Q: The target is Pyroglutamyl-peptidase 1-like, from Ditrysia: MSSHLDDLFKPLVLITGFGPFINHPVNASWEAVKIMNKDEIEKKHNVDLVQIEIPVTYENVDEFVPAIWKTHTPKLMIHVGVSSRGKCLEIESQAHRKGYTRPDYFDKCPANNTCTSEGAIRIQTKLDVERISNAFNGDNPPETKIRTEVSKDAARYLCEYIYYTSLSIDSTRTLFVHVPAMDIYTPQETARALERILDLCMEQINELDADLVNKMKEARLEEQK

The starting design is an 88-residue minibinder: GLSGPERLRLEIQRAKRVAIRKLRAALEEVAELGGTLSDAKAVRAMSIMVALVEDRDEFEELVAMVKALNGTFDENPRLQELVEEWYQ

Folding the sequences together gives this model.
Amino acid sequence: MSSHLDDLFKPLVLITGFGPFINHPVNASWEAVKIMNKDEIEKKHNVDLVQIEIPVTYENVDEFVPAIWKTHTPKLMIHVGVSSRGKCLEIESQAHRKGYTRPDYFDKCPANNTCTSEGAIRIQTKLDVERISNAFNGDNPPETKIRTEVSKDAARYLCEYIYYTSLSIDSTRTLFVHVPAMDIYTPQETARALERILDLCMEQINELDADLVNKMKEARLEEQK
Amino acid sequence: GLSGPERLRLEIQRAKRVAIRKLRAALEEVAELGGTLSDAKAVRAMSIMVALVEDRDEFEELVAMVKALNGTFDENPRLQELVEEWYQ
């Protein structure tokens, strides 16, 4: 029928990693994100996948994240950042608006140590993070080194800042994943884990969409009686 | 050459232009085939237009295209709200 119409309304999934950081020309988060199997993900979910490297400053987050949301209107937004002390993948449940006292790469903090986005003191993702973590870990044998945990404290720095920014825009389709340094998991191992987390997020979003369609279908049938 | 931020700015501007061009092509295709837009698709198209279209003449042209393809446009409160949003 219409190839242009189908392309226009094809859902977008965005996943971001952070760029280089102080004396670290390679960031584990971007290294994993950039090698995710784009074609396989797009085929599996019938989406376009957009992988974006975000510069490591508060000012760039404030500029780019809202612009990305406005331009792409994604069905799913996953932010990925490195936790240098982390031992596994951490699925972040929430982000705080204030407490950003740690300067970024250019030695700047946001005004009043507060996210520019307006909103509640704390915003939780509406995605069911416990379900994601439990399903991920259930897929893997107990002896497998790659695992996830749910976290409530994203550490009040660029990672939490970007998470709050996106949650304030749409908490129903936003997730943050902290990944450990590359000496804990290889970029390949982390990329495969991120692919599975993306699948689990899409399951939840698709369930909501399917439930809405069924409710509309039931209403239409009721009208015909 | 370009820095990380400069490259990302250019990619976002390109994505904006591509999205507007795809929207126009999709509306023209529906019209050529004698089709219509559902309310949901009309709202989606208008949302994209409100977010991305900056030129008044282009916005008004695209609104006219959506109105021609969605017969309940004037009765749909959400579509009226989106039109008003752009002018603010």
């Amino acid at each position: 029928m219409s190839s242009h119409l189908d392309d226009l309304f094809k859902p977008l999934v965005l996943i971001t990693g952070f760029g280089p950081f102080i004396n670290h020309p390679v960031n584990a988060s971007w290294e994993a994100v950039k090698i995710m199997n784009k074609d396989e993900i797009e085929k599996k979910h019938n989406v376009d996948l957009v992988q974006i490297e975000i510069p490591v400053t508060y000012e760039n987050v404030d500029e780019f994240v809202p612009a990305i949301w406005k331009t792409h209107t994604p069905k799913l937004m996953i932010h990925v950042g490195v936790s240098s002390r982390g031992k596994c993948l951490e699925i972040e449940s929430q982000a705080h608006r204030k407490g950003y006292t740690r300067p970024d790469y250019f030695d700047k903090c946001p005004a009043n140590n507060t996210c520019t986005s307006e909103g509640a003191i704390r915003i939780q993702t509406k995605l069911d993070v416990e379900r994601i973590s439990n399903a991920f870990n259930g897929d893997n044998p107990p002896e497998t080194k790659i695992r996830t945990e749910v976290s409530k404290d994203a550490a009040r720095y660029l990672c939490e800042y970007i998470y709050y920014t996106s949650l304030s825009i749409d908490s129903t389709r936003t997730l943050f994943v902290h990944v450990p340094a590359m000496d804990i998991y290889t970029p390949q191992e982390t990329a495969r884990a991120l692919e599975r987390i993306l699948d689990l997020c899409m399951e939840q979003i698709n369930e909501l969409d399917a439930d809405l369609v069924n409710k509309m279908k039931e209403a239409r049938l009721e009208e015909q009686k | 050459g370009l820095s990380g931020p400069e490259r990302l700015r250019l990619e976002i501007q390109r994505a904006k232009r591509v999205a507007i061009r795809k929207l126009r092509a999709a509306l023209e295709e529906v019209a050529e085939l004698g089709g219509t837009l559902s309310d949901a698709k009309a709202v989606r198209a208008m949302s994209i237009m409100v977010a991305l279209v900056e030129d008044r003449d282009e916005f008004e042209e695209l609104v006219a295209m959506v109105k021609a393809l969605n017969g309940t446009f004037d009765e749909n409160p959400r579509l009226q709200e989106l039109v008003e949003e752009w002018y603010q």

A: All structures and effects here come from a structure prediction model, so real binding may differ.

Q: What happens with asparagine in place of Glu29, in the binder's first helix?

A: The mutant ranks far lower, so the starting design remains the template, the best design so far. Glu29 lies against target Ser2 and His4, hydrogen bonding to Ser2 and the His4 backbone. Asparagine may be too short to do likewise, but the mutant has no reliably predicted binding position to confirm this.

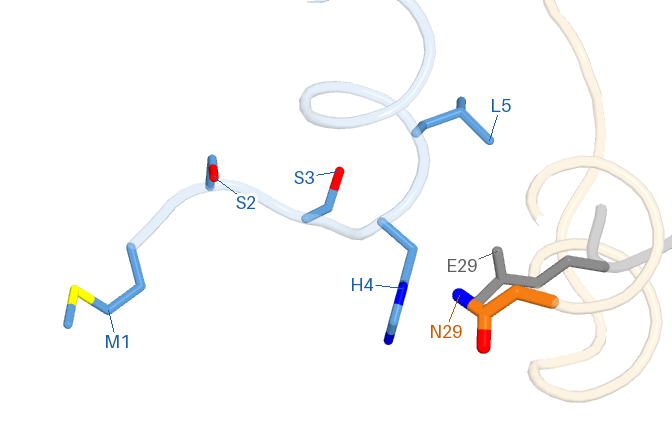
Asparagine (orange) in place of binder Glu29 (gray), with target Ser2, Ser3 and His4 (blue). These views use one predicted model apiece and draw its polar contacts as dashes; the text goes by what most predictions agree on, which may be fewer bonds.

Q: And isoleucine in place of Ala45, in the second helix?

A: That is predicted to be strongly beneficial, and the mutant becomes the template. Alanine has no consistent contact with the target, whereas isoleucine reaches target Phe9, probably burying more of its nonpolar ring. Elsewhere, binder Lys22 gains a salt bridge with target Asp7, and Glu29 a hydrogen bond to the target's Ser3 backbone.

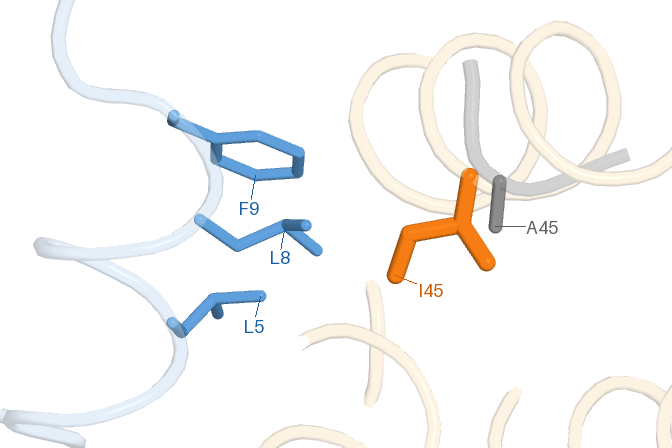
Isoleucine in place of binder Ala45, with target Leu5, Leu8 and Phe9.

Q: What about methionine in place of Ile48, a turn further along?

A: It ranks higher and is carried forward. Both side chains rest on target Leu8, and the backbone of binder Ala51 loses a hydrogen bond to target Lys70. The contacts don't explain the gain, though flexible, unbranched methionine may fit the leucine more comfortably.

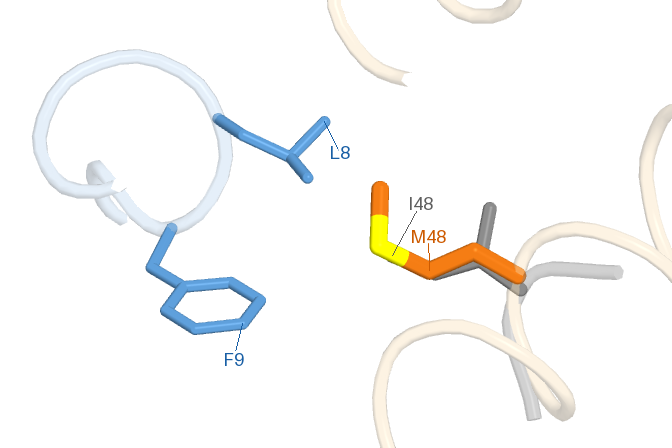
Methionine in place of binder Ile48, with target Leu8 and Phe9.

Q: How does asparagine in place of Glu29 fare on this template?

A: Again it ranks far lower and is dropped. Asparagine still hydrogen bonds to target Ser2 and touches His4, but lacks glutamate's bonds to the Ser3 and His4 backbone. Binder Ala25 also loses target His4, and binder Lys41 loses target Leu5. The shorter side chain seems unable to reach the backbone at the target's N-terminus.

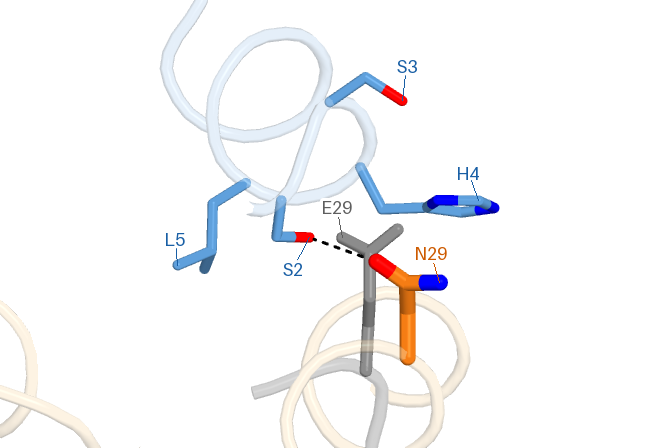
Asparagine in place of binder Glu29, with target Ser2, Ser3, His4 and Leu5.

Q: What does isoleucine in place of Arg9 do, early in the first helix?

A: The prediction is strongly deleterious, and the template stands. Arg9 lies against target Glu63 and Phe64 and forms a salt bridge with the glutamate. Isoleucine cannot pair with that charge, a plausible cause, although the mutant complex is too uncertain for its contacts to be read.

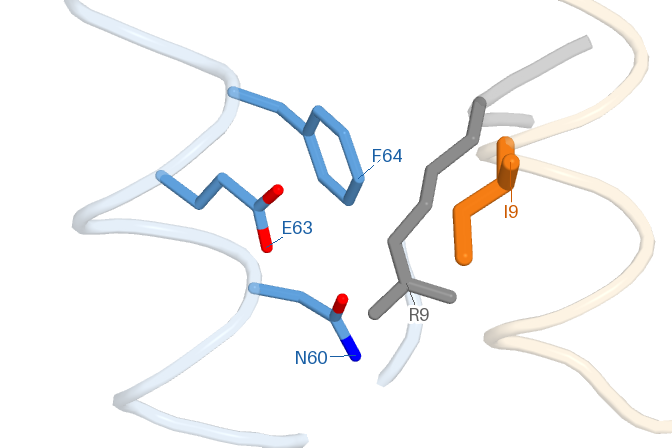
Isoleucine in place of binder Arg9, with target Asn60, Glu63 and Phe64.

Q: And isoleucine in place of Leu23, in the same helix?

A: This mutant ranks higher and takes over as the template. Either residue contacts target Leu8, so the contacts offer no clear reason. Moving the branch closer to the backbone may give a snugger hydrophobic fit.

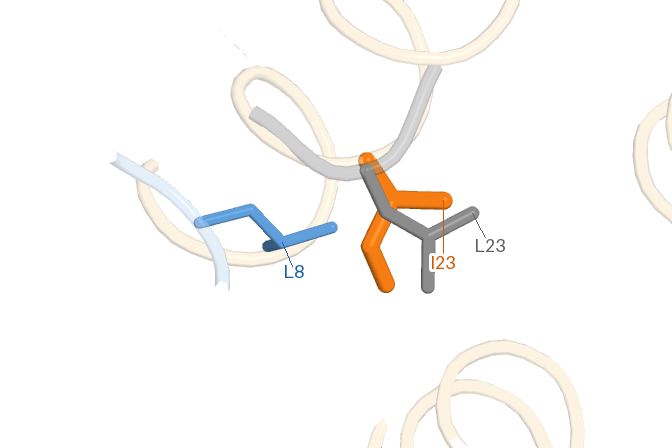
Isoleucine in place of binder Leu23, with target Leu8.

Q: What about isoleucine in place of Ala19, a turn earlier?

A: The change is predicted to be beneficial and is kept. Alanine only grazes target Leu8, while isoleucine settles against target Thr71. The larger side chain presumably fills space that alanine leaves open.

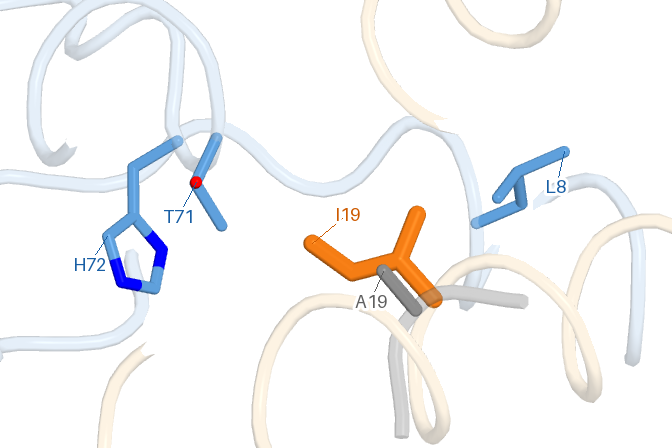
Isoleucine in place of binder Ala19, with target Leu8, Thr71 and His72.

Q: How does isoleucine in place of Leu52, in the second helix, compare?

A: It comes out neutral, so leucine stays. Leu52 sits against target Thr71, whereas isoleucine just brushes Lys70 and Thr71, and binder Ile12 loses target Ala67. That looser packing appears to cost little.

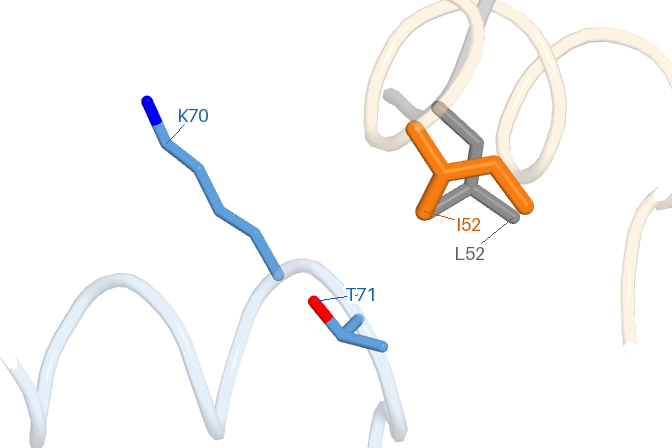
Isoleucine in place of binder Leu52, with target Lys70 and Thr71.

Q: What follows from valine in place of Ala26, in the first helix?

A: The mutant ranks lower and is set aside. Valine keeps alanine's contacts with target His4 and Leu5 and adds target Leu8, while binder Leu33 reaches target Met1. However, binder Glu29 loses its hydrogen bonds to Ser3 and the His4 backbone. The added bulk may nudge the target's N-terminus out of position.

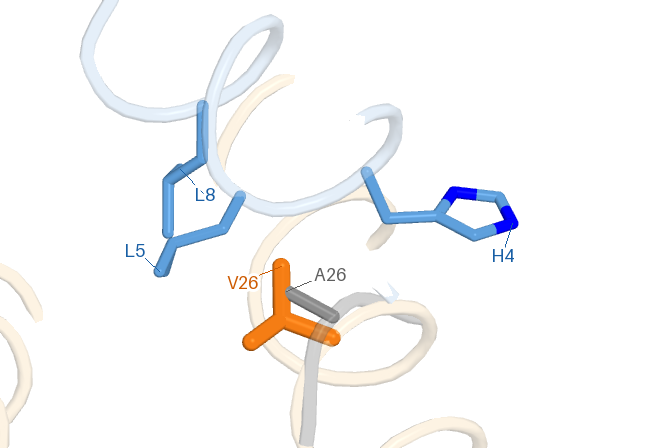
Valine in place of binder Ala26, with target His4, Leu5 and Leu8.

Q: And phenylalanine in place of Leu52?

A: It is predicted to be strongly deleterious, leaving the template as it is. The ring touches target Lys70 as well as Thr71, but binder Ile12 loses target Ala67 and Ile68, and binder Lys16 loses Thr71. A large, rigid group here may prop the first helix away from the target.

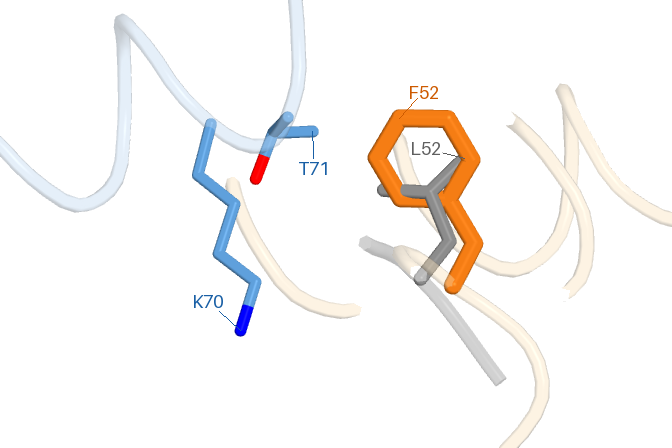
Phenylalanine in place of binder Leu52, with target Lys70 and Thr71.

Q: What about leucine in place of Ala26?

A: That ranks far lower, and alanine stays. Leucine still meets target His4 and Leu5, but binder Glu29 loses its bonds to target Ser3, and binder Lys41 parts from target Phe9. Together with valine, this suggests a tight space where the penalty grows with size.

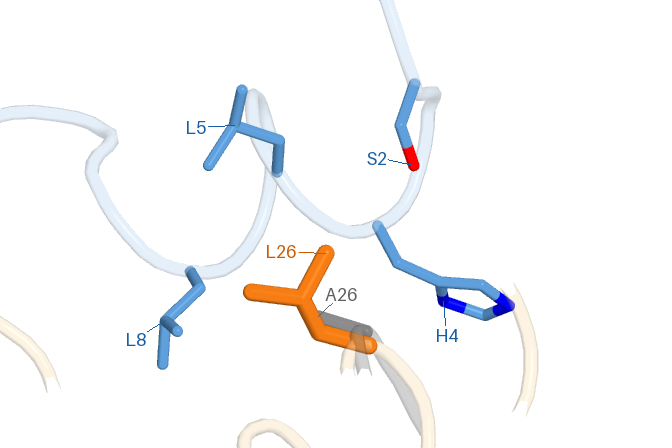
Leucine in place of binder Ala26, with target Ser2, His4, Leu5 and Leu8.

Q: How does tyrosine in place of Ile12 do, in the first helix?

A: The change is predicted to be deleterious and is not kept. Tyrosine covers target Phe64, Ala67 and Ile68, as isoleucine does, and extends to Thr71. Yet binder Pro5, Leu8 and Arg9 lose packing against target Phe64, Ile52 and Glu63, respectively. The ring seems to gain its reach at its neighbours' expense.

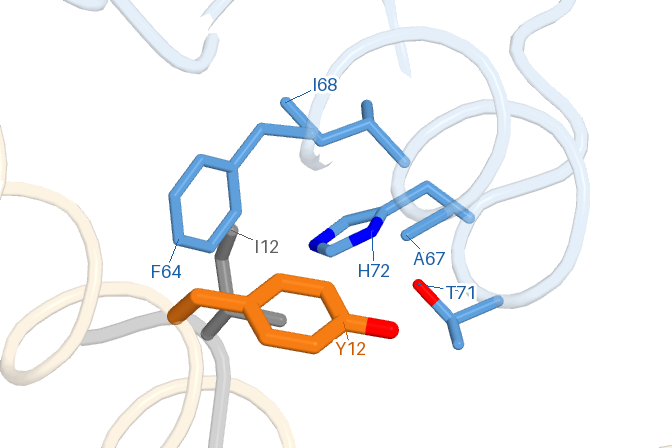
Tyrosine in place of binder Ile12, with target Phe64, Ala67, Ile68 and Thr71.

Q: And glutamine in place of the binder's Leu8, a turn earlier?

A: It ranks far lower, so leucine is retained. Leucine nestles against target Ile52 and Phe64, while glutamine trades Ile52 for Pro55. Binder Pro5 also loses target Asn60, Ile19 loses target Thr71, and Arg44 loses its hydrogen bond to the target's Phe9 backbone. A polar amide probably suits this hydrophobic patch poorly.

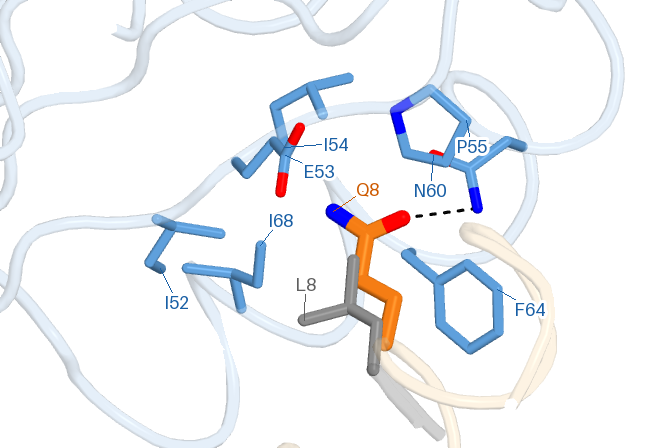
Glutamine in place of binder Leu8, with target Ile52, Pro55 and Phe64.

Q: What happens with leucine in place of Glu29?

A: A strongly deleterious effect is predicted, and the template holds. Leucine touches target His4, but its side chain cannot make glutamate's hydrogen bonds to Ser2, Ser3 or the His4 backbone. Binder Ala25 loses His4 too. Packing alone is apparently not enough here.

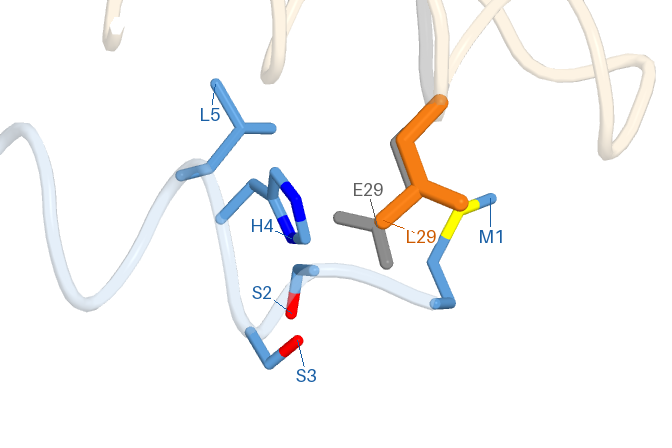
Leucine in place of binder Glu29, with target Ser2, Ser3 and His4.

Q: What about arginine in place of Pro5, near the start of the first helix?

A: The prediction is neutral, so proline remains. Proline rests on target Pro55, Asn60 and Phe64. Arginine gives up Pro55 but forms salt bridges with target Glu59 and Glu63 and a hydrogen bond to Asn60. Those gains may be offset as binder Leu8, Arg9 and Ile12 lose packing against target Ile52, Glu63 and Ala67, respectively.

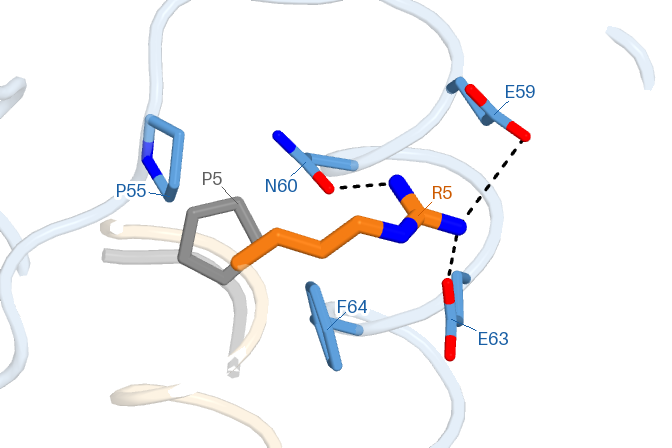
Arginine in place of binder Pro5, with target Pro55, Glu59, Asn60, Glu63 and Phe64.

Q: And phenylalanine in place of Pro5?

A: This mutant ranks lower and is dropped. The ring leaves target Pro55 and lies along Glu59, Asn60, Glu63 and Phe64. Binder Leu8 and Arg9 again lose packing against target Ile52 and Glu63. It seems to disturb its neighbours much as arginine does, without salt bridges to compensate.

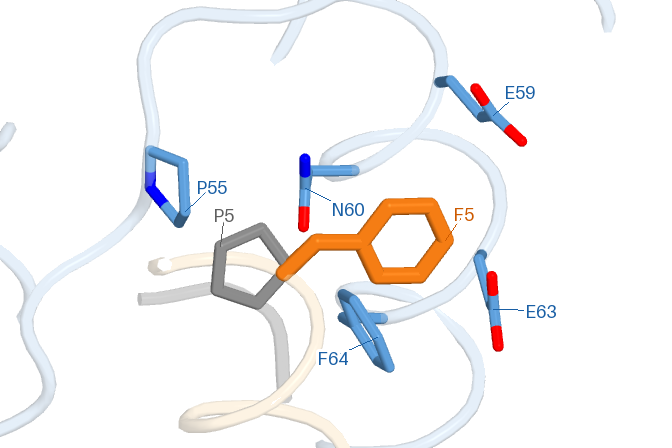
Phenylalanine in place of binder Pro5, with target Pro55, Glu59, Asn60, Glu63 and Phe64.

Q: How does threonine in place of Ala25, in the first helix, compare?

A: It ranks about level with the template and is not adopted. Both residues touch target His4, though binder Ile12 loses target Ala67. There appears to be room for a slightly larger side chain, but no reward.

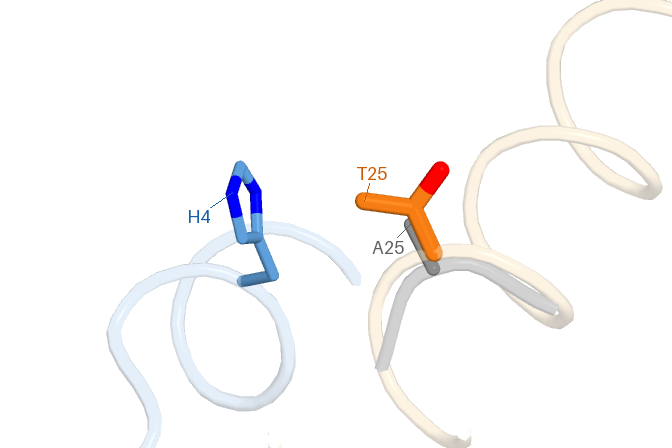
Threonine in place of binder Ala25, with target His4.

Q: What does glutamine in place of Glu29 do?

A: It is predicted to be neutral, and glutamate stays. The bonds to target Ser2 and Ser3 disappear, as does binder Ile12's contact with target Ala67, but glutamine still touches target His4 and hydrogen bonds to its backbone. Asparagine and leucine lack that bond, suggesting that length and a polar tip matter more than charge.

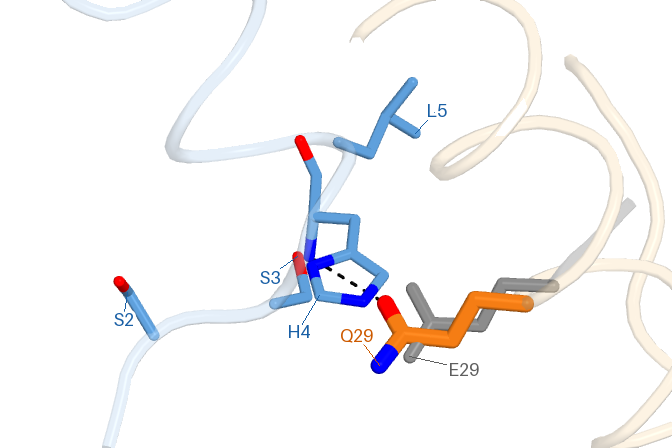
Glutamine in place of binder Glu29, with target Ser2, Ser3, His4 and Leu5.

Q: Which design is best overall?

A: The template with isoleucine in place of Ala19, Leu23 and Ala45, and methionine in place of Ile48. It ranks far higher than the start, and its interface is confidently predicted.

Its sequence is: GLSGPERLRLEIQRAKRVIIRKIRAALEEVAELGGTLSDAKAVRIMSMMVALVEDRDEFEELVAMVKALNGTFDENPRLQELVEEWYQ

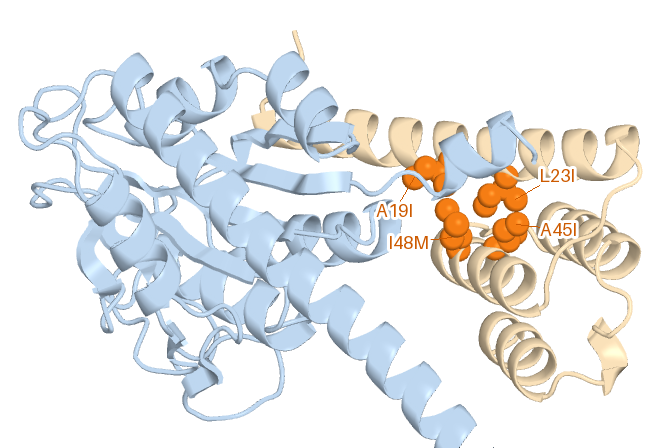
The whole complex, with the target pale blue, the binder pale orange and the side chains that differ from the start as orange spheres.

Q: So what does this target want from a binder?

A: The predictions favor medium-sized hydrophobic side chains facing target Leu8, Phe9 and Thr71: isoleucine at binder position 45 above all, isoleucine at 19 and 23, and methionine at 48. Around target Phe64, they favor leucine at 8 and isoleucine at 12, with arginine at 9 pairing with target Glu63. At the target's N-terminus, they prefer a small alanine at 26 and a long hydrogen-bonding residue, glutamate or glutamine, at 29.

They disfavor a shorter or nonpolar residue at 29, a polar one at 8, isoleucine at 9, extra bulk at 26, and aromatic rings at 5, 12 and 52. A larger side chain tends to be favored where the old one scarcely reaches the target, and disfavored where it costs neighbouring contacts without making up for them.